Q: What is the target, and where does the binder sit?

A: It is a bacterial exonuclease, possibly just one domain. The binder, a nanobody, is modelled against a site of helices, loops and a short stretch of strand. All structures and binding effects here are computed, so they may be mistaken.

Q: The target sequence is: MDFVSIDFETADYARESACSIGLVKYQNGKVTGTYYSLIRPPVLYIRPDFTDIHGLTADDVKDAPVFADIWESSVKPFVGDFTLVAHNASFDMGVLRAALAWYELPVPRLRHFCTLSMSRRIWPEFKYHALTALAKQFKITYNAHNALDDARTCGKLVLMAAEKTGNTSGLEELAAATGIRIRHL

The starting nanobody, numbered sequentially rather than by an antibody scheme, is: QVQLVETGGGSVQAGDSLTLSCAASERVLEDMTNGWYRQVPGKEREPVAALGGDGERQNYADSVEGRFTISRDNAKNTMYLRMSSLKPEDTAVYYCAAFEPGPDHDFKYYWGQGTQVTVSS

Computed backbone of the complex, before any changes:
């Protein structure tokens, strides 16, 4: 089971407004690396309701690197050719695509897999499938809405689904067993 | 169905003050984050100011910090943007917005139609 779980926190409604990123690399079902960075968004502004969610303010990110600074040096090499995994992946892939477009960077051909969709198929008996609701259901203690902890929790959901379905050899096998498509960025 | 209507735009000179108003058709502003955005033709809409649902927390874009003040009058179901020390670069269409939170980043946004502010030197 090889993948990189990814989570962004954002500053405003605009998709390019990423203000933090967390990455957790899984190789053979084990965590082999983590990456976390604050990000200075294109407009230095964080909506108060987003600060209430993730705890970041404009002062926290004013001296952080812009996304272009960390993409080539850190994020792209960390991810390599691994499939990206996110909870509600259309959101995080939208953020990644918009952040790259803002700085006129090419969008790589990466695969991605959505744990929200997976969780609805694997645990249909649960009323709610938001990441915080699933963590509470499984008694996973984490710092919710911290990008690294969210990415780690998302990766745990993949491993739990793999164990439950007996599909532990690869993410493509798990995707086939759950009827969830692996998509391209 | 929530409708937001901006008023108070117009043409002024650099250094002048102007107050924009945004009336909501339903009593919903106090339960949502409220905001002001602006757009120059050919550019994307950018944030100006936001007011949290409690009416106390205020955030401002760097470009307007210290010059603009967001506020709300719950009895009138109206939010305001008081703009002072206006500059030609503040020329834009100004939009008010209200944000209804949803799960996993699925927010619902209500937008006004916009009001023009023109600042000449």
């Amino acid at each position: 089971m090889d993948f990189v779980s990814i989570d962004f926190e954002t500053a405003d409604y605009a998709r390019e407004s990423a203000c933090s990123i967390g990455l957790v690399k899984y190789q053979n079902g084990k965590v082999t690396g983590t990456y976390y960075s604050l990000i200075r968004p294109p407009v230095l502004y964080i909506r108060p309701d987003f600060t209430d969610i993730h705890g970041l303010t404009a002062d926290d990110v004013k001296d952080a690197p812009v996304f272009a600074d960390i993409w080539e040096s850190s994020v792209k090499p960390f991810v390599g050719d691994f499939t990206l995994v996110a909870h509600n992946a259309s959101f995080d892939m939208g953020v990644l695509r918009a952040a790259l477009a803002w700085y006129e960077l090419p969008v790589p051909r990466l695969r991605h897999f959505c744990t929200l969709s997976m969780s609805r198929r694997i645990w249909p008996e649960f009323k709610y499938h938001a990441l915080t609701a699933l963590a509470k259901q499984f008694k996973i203690t984490y710092n919710a809405h911290n990008a690294l902890d969210d990415a780690r929790t998302c990766g745990k959901l993949v491993l739990m689904a793999a164990e439950k379905t007996g599909n532990t050899s690869g993410l493509e096998e798990l995707a086939a067993a759950t009827g969830i498509r692996i998509r391209h960025l | 169905q929530v409708q937001l209507v901006e008023t108070g735009g117009g043409s002024v000179q650099a250094g002048d003050s102007l107050t924009l108003s945004c009336a909501a058709s339903e009593r919903v502003l106090e339960d949502m984050t409220n905001g002001w955005y602006r757009q120059v033709p050919g550019k994307e809409r950018e944030p100006v100011a936001a007011l949290g649902g409690d009416g106390e927390r205020q955030n401002y874009a760097d470009s307007v910090e210290g010059r603009f003040t967001i506020s709300r009058d719950n009895a009138k179901n109206t939010m305001y943007l008081r703009m002072s020390s206006l500059k030609p670069e503040d020329t834009a269409v100004y939009y008010c917005a209200a944000f209804e939170p949803g799960p996993d980043h699925d927010f619902k946004y209500y937008w006004g139609q916009g009001t023009q502010v023109t600042v000449s030197s």

Taking it as the first reference, is serine in place of its Thr33, with leucine in place of Asn34, a predicted gain, loss or neutral change for binding?

A: A gain, and this becomes the reference. In CDR1, Thr33 rests against target Arg47 and Asp49, whereas serine hydrogen-bonds to Asp49. Asn34 has no lasting contact, but the leucine's backbone bonds to Arg47. Binder Tyr37 and Ala50 also gain hydrogen bonds. Either mutation could be responsible.

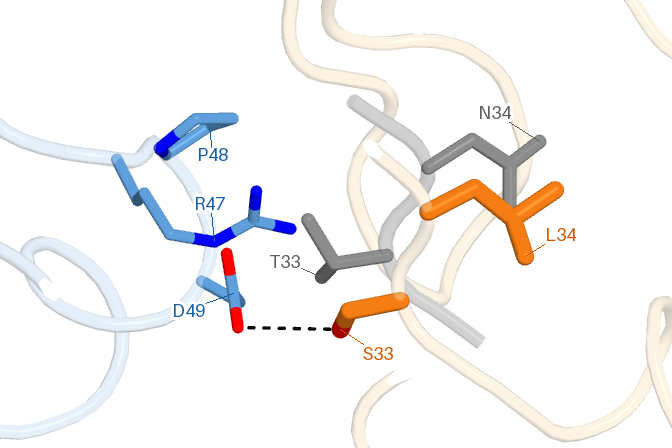
Ser33 and Leu34 near target Arg47, Pro48 and Asp49, with old side chains gray, new ones orange and target residues blue. Here and below, any dashes link polar atoms that lie close in one sampled model; a bond that most other predictions lack is treated as absent in the text.

Q: Suppose serine in place of Asp104 and lysine in place of Tyr109. Is a poorer binder predicted?

A: Yes, far poorer, with no reliable placement on the target. In CDR3, Asp104 normally hydrogen-bonds with target Asn88 and Leu131, while Tyr109 lies against target Tyr13. Losing either could matter.

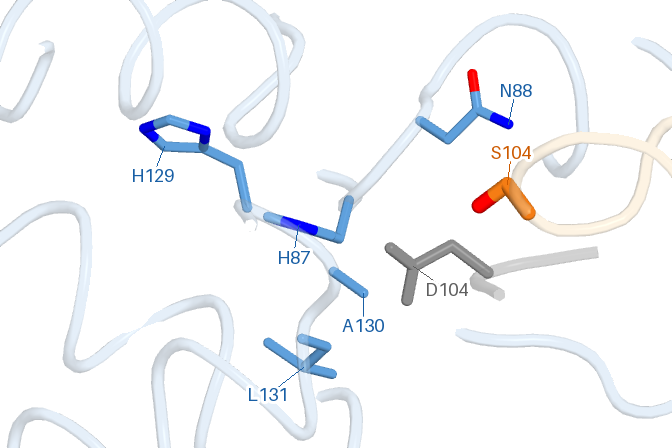
Serine in place of Asp104, near target His87, Asn88, Ala130 and Leu131.

Q: Does aspartate in place of Phe99 make the modelled association less stable?

A: Yes. This CDR3 ring packs against target Tyr13 and Arg47. Aspartate forms a salt bridge with Arg47, and new hydrogen bonds appear elsewhere, but these apparently cannot replace the ring's broad surface.

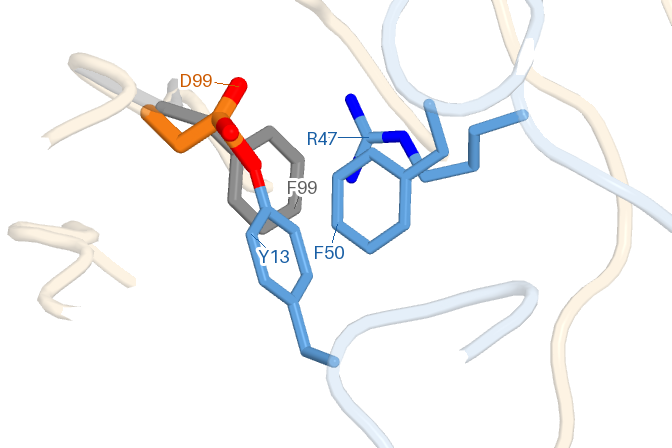
Aspartate in place of Phe99, near target Tyr13, Arg47 and Phe50.

Q: Does arginine in place of Ser33, with tryptophan in place of Gly35, reduce predicted affinity?

A: Yes, greatly, and no convincing complex emerges. Ser33 bonds to target Asp49, and Gly35 only grazes target Arg47. Either bulky replacement might crowd this patch.

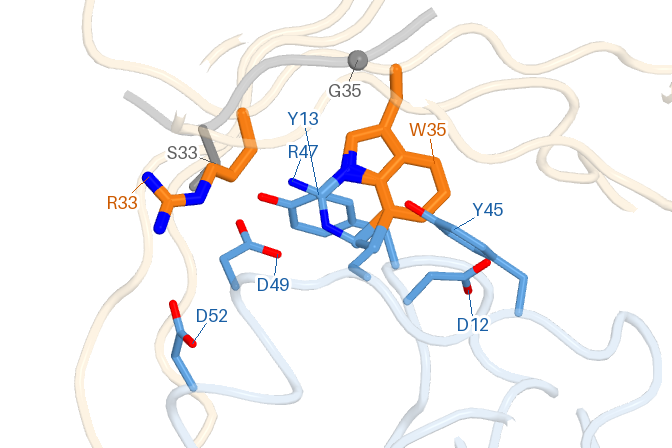
Arg33 and Trp35 near target Tyr13, Arg47 and Asp49.

Q: With histidine in place of Arg57 and isoleucine in place of Phe107, is predicted binding stronger or weaker?

A: Weaker. In CDR2, histidine keeps arginine's contact with target Pro48 but, being shorter and mostly uncharged, lacks its salt bridge to Asp52. Isoleucine keeps the ring's contact with target Phe50 but not Ile53. The two effects cannot be separated.

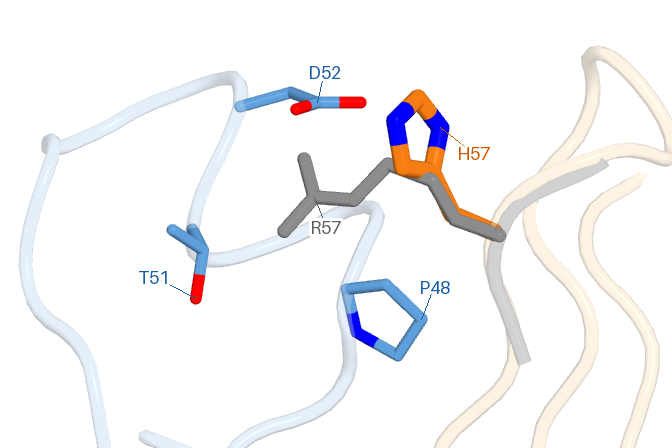
Histidine in place of Arg57, near target Pro48 and Asp52.

Q: Would glutamate in place of Ser33, with glycine in place of Phe99, be expected to bind better or worse than the reference?

A: Far worse, with no trustworthy binding arrangement. Glutamate may repel target Asp49, serine's partner, while glycine removes the ring that meets target Tyr13 and Arg47.

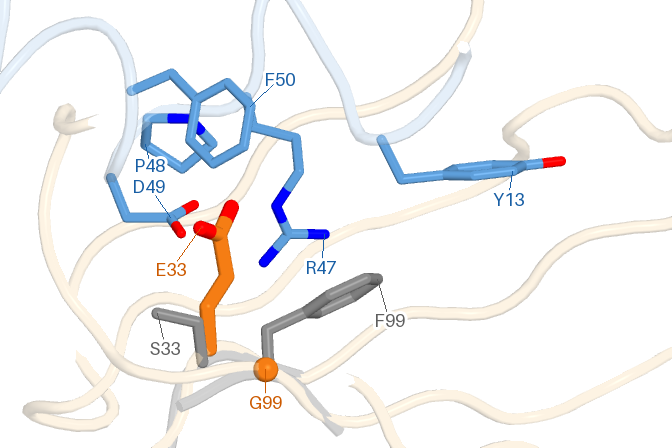
Glu33 and Gly99, overlaid on the reference complex, near target Tyr13, Arg47 and Asp49.

Q: Is alanine in place of Arg57, with leucine in place of Phe107, a predicted gain, loss or neutral change?

A: A large loss, leaving the binder's position uncertain. Alanine cannot form the salt bridge to target Asp52, and leucine may fit target Phe50 and Ile53 less well than a ring does.

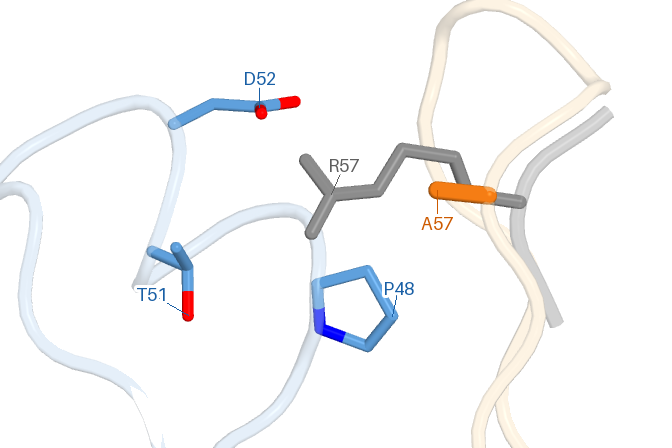
Alanine in place of Arg57, near target Pro48 and Asp52.

Q: Suppose isoleucine in place of His105. Would the predicted binder be poorer?

A: Yes, much poorer. This CDR3 histidine hydrogen-bonds to the backbone of target Phe8 and leans on Phe91. Isoleucine, whose side chain cannot hydrogen-bond, meets target Asn88 instead. Neighbouring binder Asp104 loses both its hydrogen bonds, suggesting that histidine positions the loop.

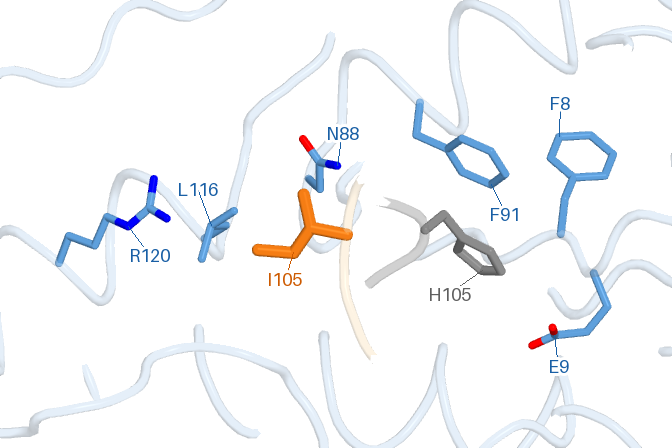
Isoleucine in place of His105, near target Phe8, Asn88 and Phe91.

Q: Does isoleucine in place of Gly52 destabilize the computed association?

A: Yes, severely, and no dependable complex results. This CDR2 glycine just brushes target Pro48, so there may be no room for a large side chain.

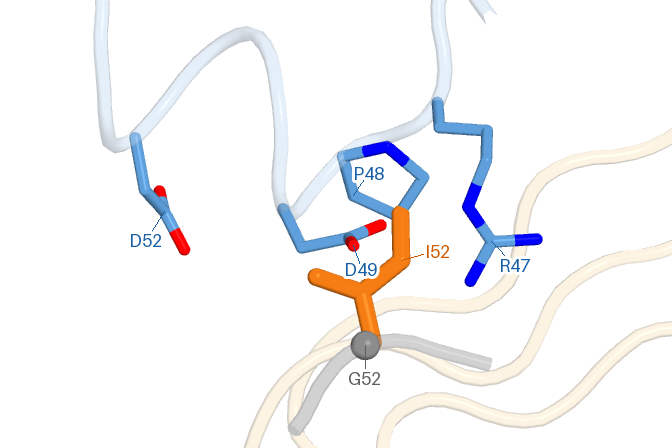
Isoleucine in place of Gly52, overlaid on the reference complex, near target Arg47, Pro48 and Asp49.

Q: Does lysine in place of Ser33, with leucine in place of Tyr109, lower expected affinity?

A: Yes. Despite its opposite charge, lysine merely touches target Asp49, without serine's hydrogen bond. Leucine gives up the ring's contact with target Tyr13. Binder Tyr37 loses its hold on target Tyr13 and Arg47, and binder Phe107 shifts from Phe50 to Tyr13.

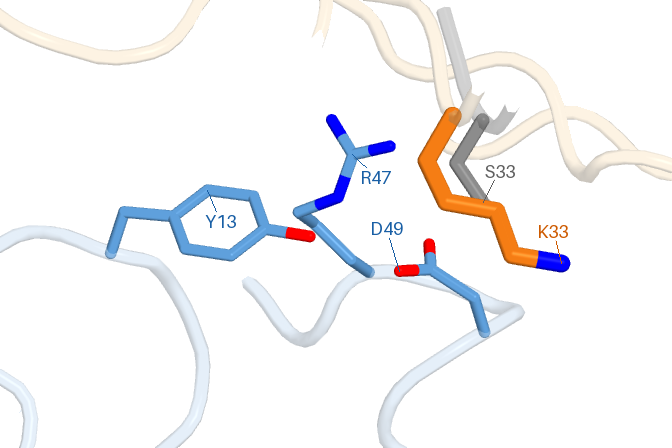
Lysine in place of Ser33, near target Arg47 and Asp49.

Q: Is modelled binding stronger or weaker with lysine in place of Arg57?

A: Stronger, making this the reference. Both long, positive side chains lie against target Pro48 and pair with Asp52, so the contacts do not explain the gain.

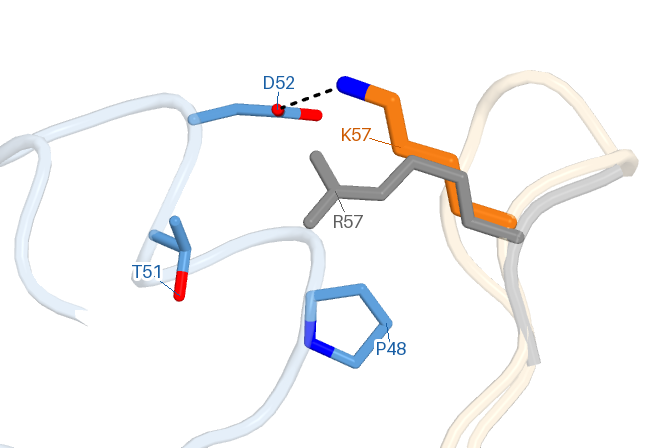
Lysine in place of Arg57, near target Pro48 and Asp52.

Q: Would tyrosine in place of Phe107 be expected to bind better or worse than the reference?

A: About the same, so phenylalanine stays. Tyrosine keeps the contact with target Phe50 and drops Ile53, suggesting that the latter is dispensable when a ring remains.

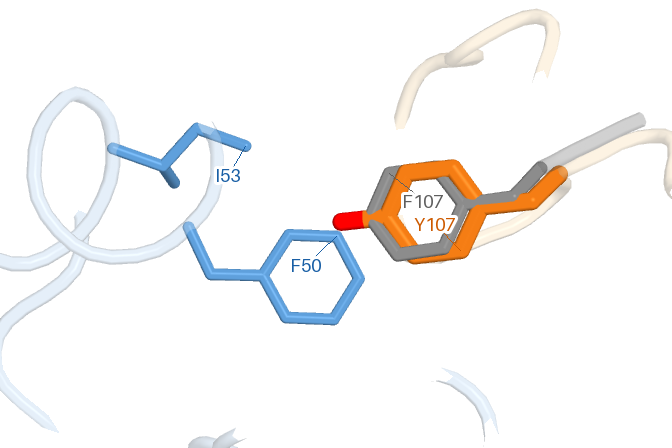
Tyrosine in place of Phe107, near target Phe50 and Ile53.

Q: Is leucine in place of Asn59, with phenylalanine in place of Tyr109, a predicted gain, loss or neutral change?

A: A gain, and both enter the reference. In CDR2, leucine keeps the contact with target Tyr45 and trades a hydrogen bond to the Ile46 backbone for packing against Pro48. Phenylalanine reaches target Arg47 and Phe50 as well as Tyr13. Wider nonpolar contact may outweigh the lost hydrogen bonds, which include binder Ser33's to target Asp49, though neither mutation is seen alone.

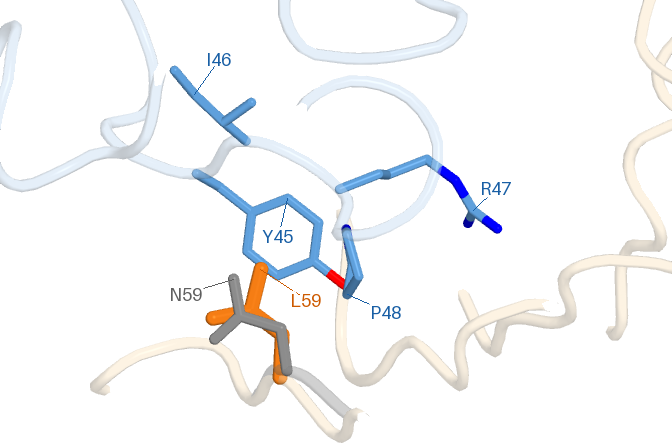
Leucine in place of Asn59, near target Tyr45, Ile46 and Pro48.

Q: Suppose methionine in place of Gly35. Is a poorer binder expected?

A: Yes, far poorer, with no well-defined placement. Methionine plausibly intrudes on the space occupied by target Arg47, which glycine scarcely contacts.

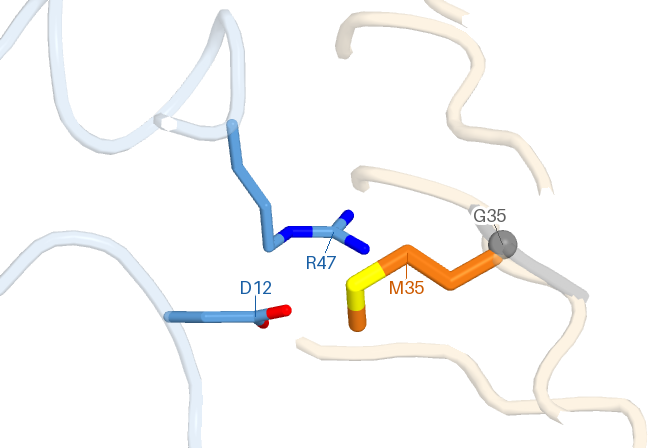
Methionine in place of Gly35, overlaid on the reference complex, near target Asp12 and Arg47.

Q: Does threonine in place of Gly35 make the predicted association less stable?

A: Yes, much less. Threonine hydrogen-bonds to target Arg47, and binder Ser33 regains its bond to Asp49. However, binder Leu34, Ala50 and His105 lose theirs to target Arg47, Tyr45 and Phe8. Even a modest side chain seems to disturb the wider fit.

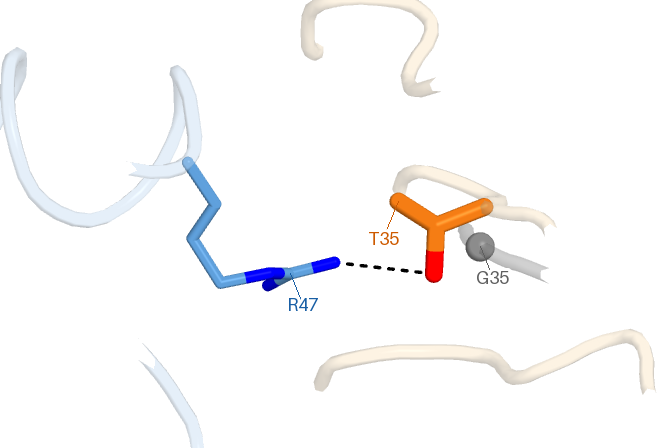
Threonine in place of Gly35, beside target Arg47.

Q: Does arginine in place of Gly52, with tryptophan in place of Phe99, reduce computed affinity?

A: Yes, sharply, and no reliable complex emerges. Arginine adds bulk beside target Pro48, as isoleucine does. Tryptophan may also overfill the space where Phe99 now meets target Asp49 and Phe50.

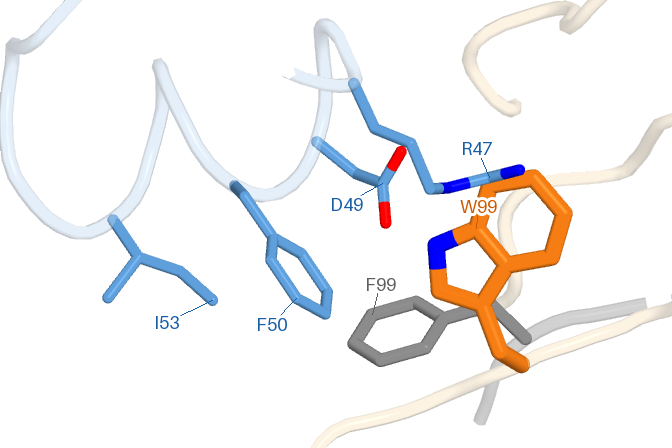
Tryptophan in place of Phe99, overlaid on the reference complex, near target Arg47, Asp49 and Phe50.

Q: With arginine in place of Lys57 and glutamate in place of Pro103, is predicted binding stronger or weaker?

A: Neither, so the reference stands. Arginine preserves the contacts with target Pro48 and Asp52, and glutamate touches target Ala130 as the CDR3 proline does. Opposing effects could be cancelling.

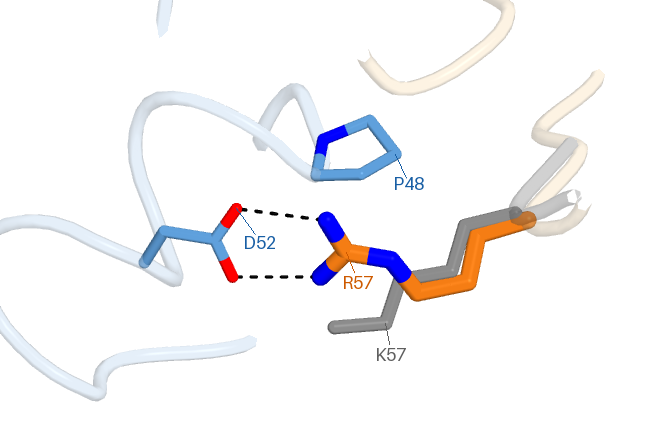
Arginine in place of Lys57, near target Pro48 and Asp52.

Q: Would arginine in place of Asp104, with serine in place of Asp106, be expected to bind better or worse than the reference?

A: Far worse, with no credible placement. Asp104 nestles against target His87 and Ala130 and bonds with Asn88 and Leu131, whereas Asp106 only skims Asn88. The bulk and reversed charge at 104 are the likelier cause, though that is unproven.

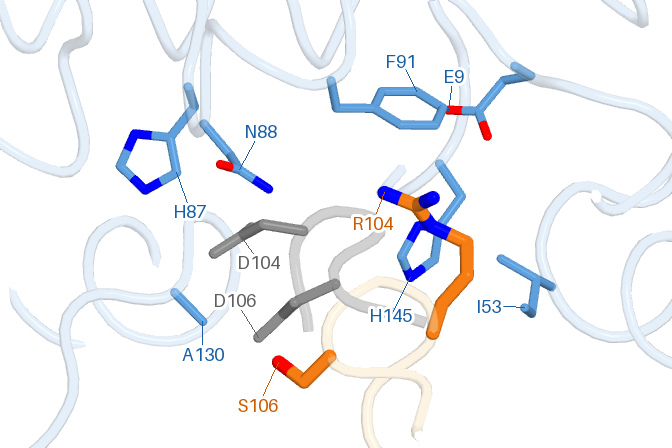
Arg104 and Ser106, overlaid on the reference complex, near target His87, Asn88 and Ala130.

Q: Which design comes out best?

A: The one carrying Ser33, Leu34, Lys57, Leu59 and Phe109, which is predicted to bind far better than the start, with a confidently modelled interface: QVQLVETGGGSVQAGDSLTLSCAASERVLEDMSLGWYRQVPGKEREPVAALGGDGEKQLYADSVEGRFTISRDNAKNTMYLRMSSLKPEDTAVYYCAAFEPGPDHDFKFYWGQGTQVTVSS

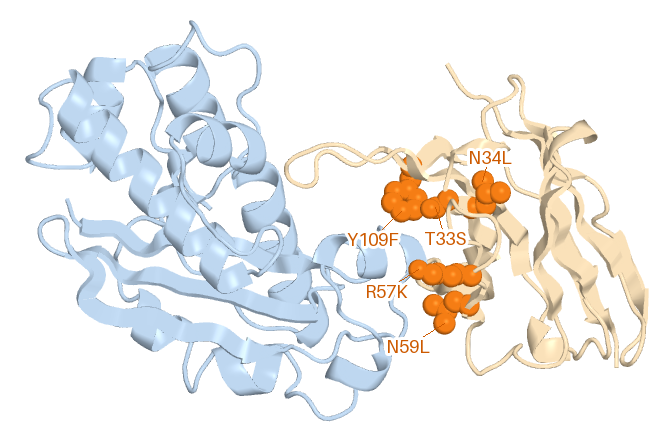
The final complex, with the target pale blue, the binder pale orange and side chains that differ from the start as orange spheres.

Q: What does this target want from a binder?

A: Around target Tyr13 and the stretch from Tyr45 to Ile53, the predictions favor phenylalanine at binder positions 99 and 109, an aromatic ring at 107, leucine at 59, and Ser33 paired with Leu34. Framework Tyr37 and Trp111 also meet target Tyr13, though neither is varied. Position 57 suits a long, positive side chain facing target Asp52, with lysine ahead in the direct comparison.

At the other patch, they favor His105 bonding to target Phe8 and Asp104 bonding to target Leu131 and Asn88, although 104 only changes alongside other mutations.

They disfavor replacing the glycines at 35 and 52, putting long, charged residues at 33, and trading ring packing or backbone hydrogen bonds for a new polar contact with target Arg47.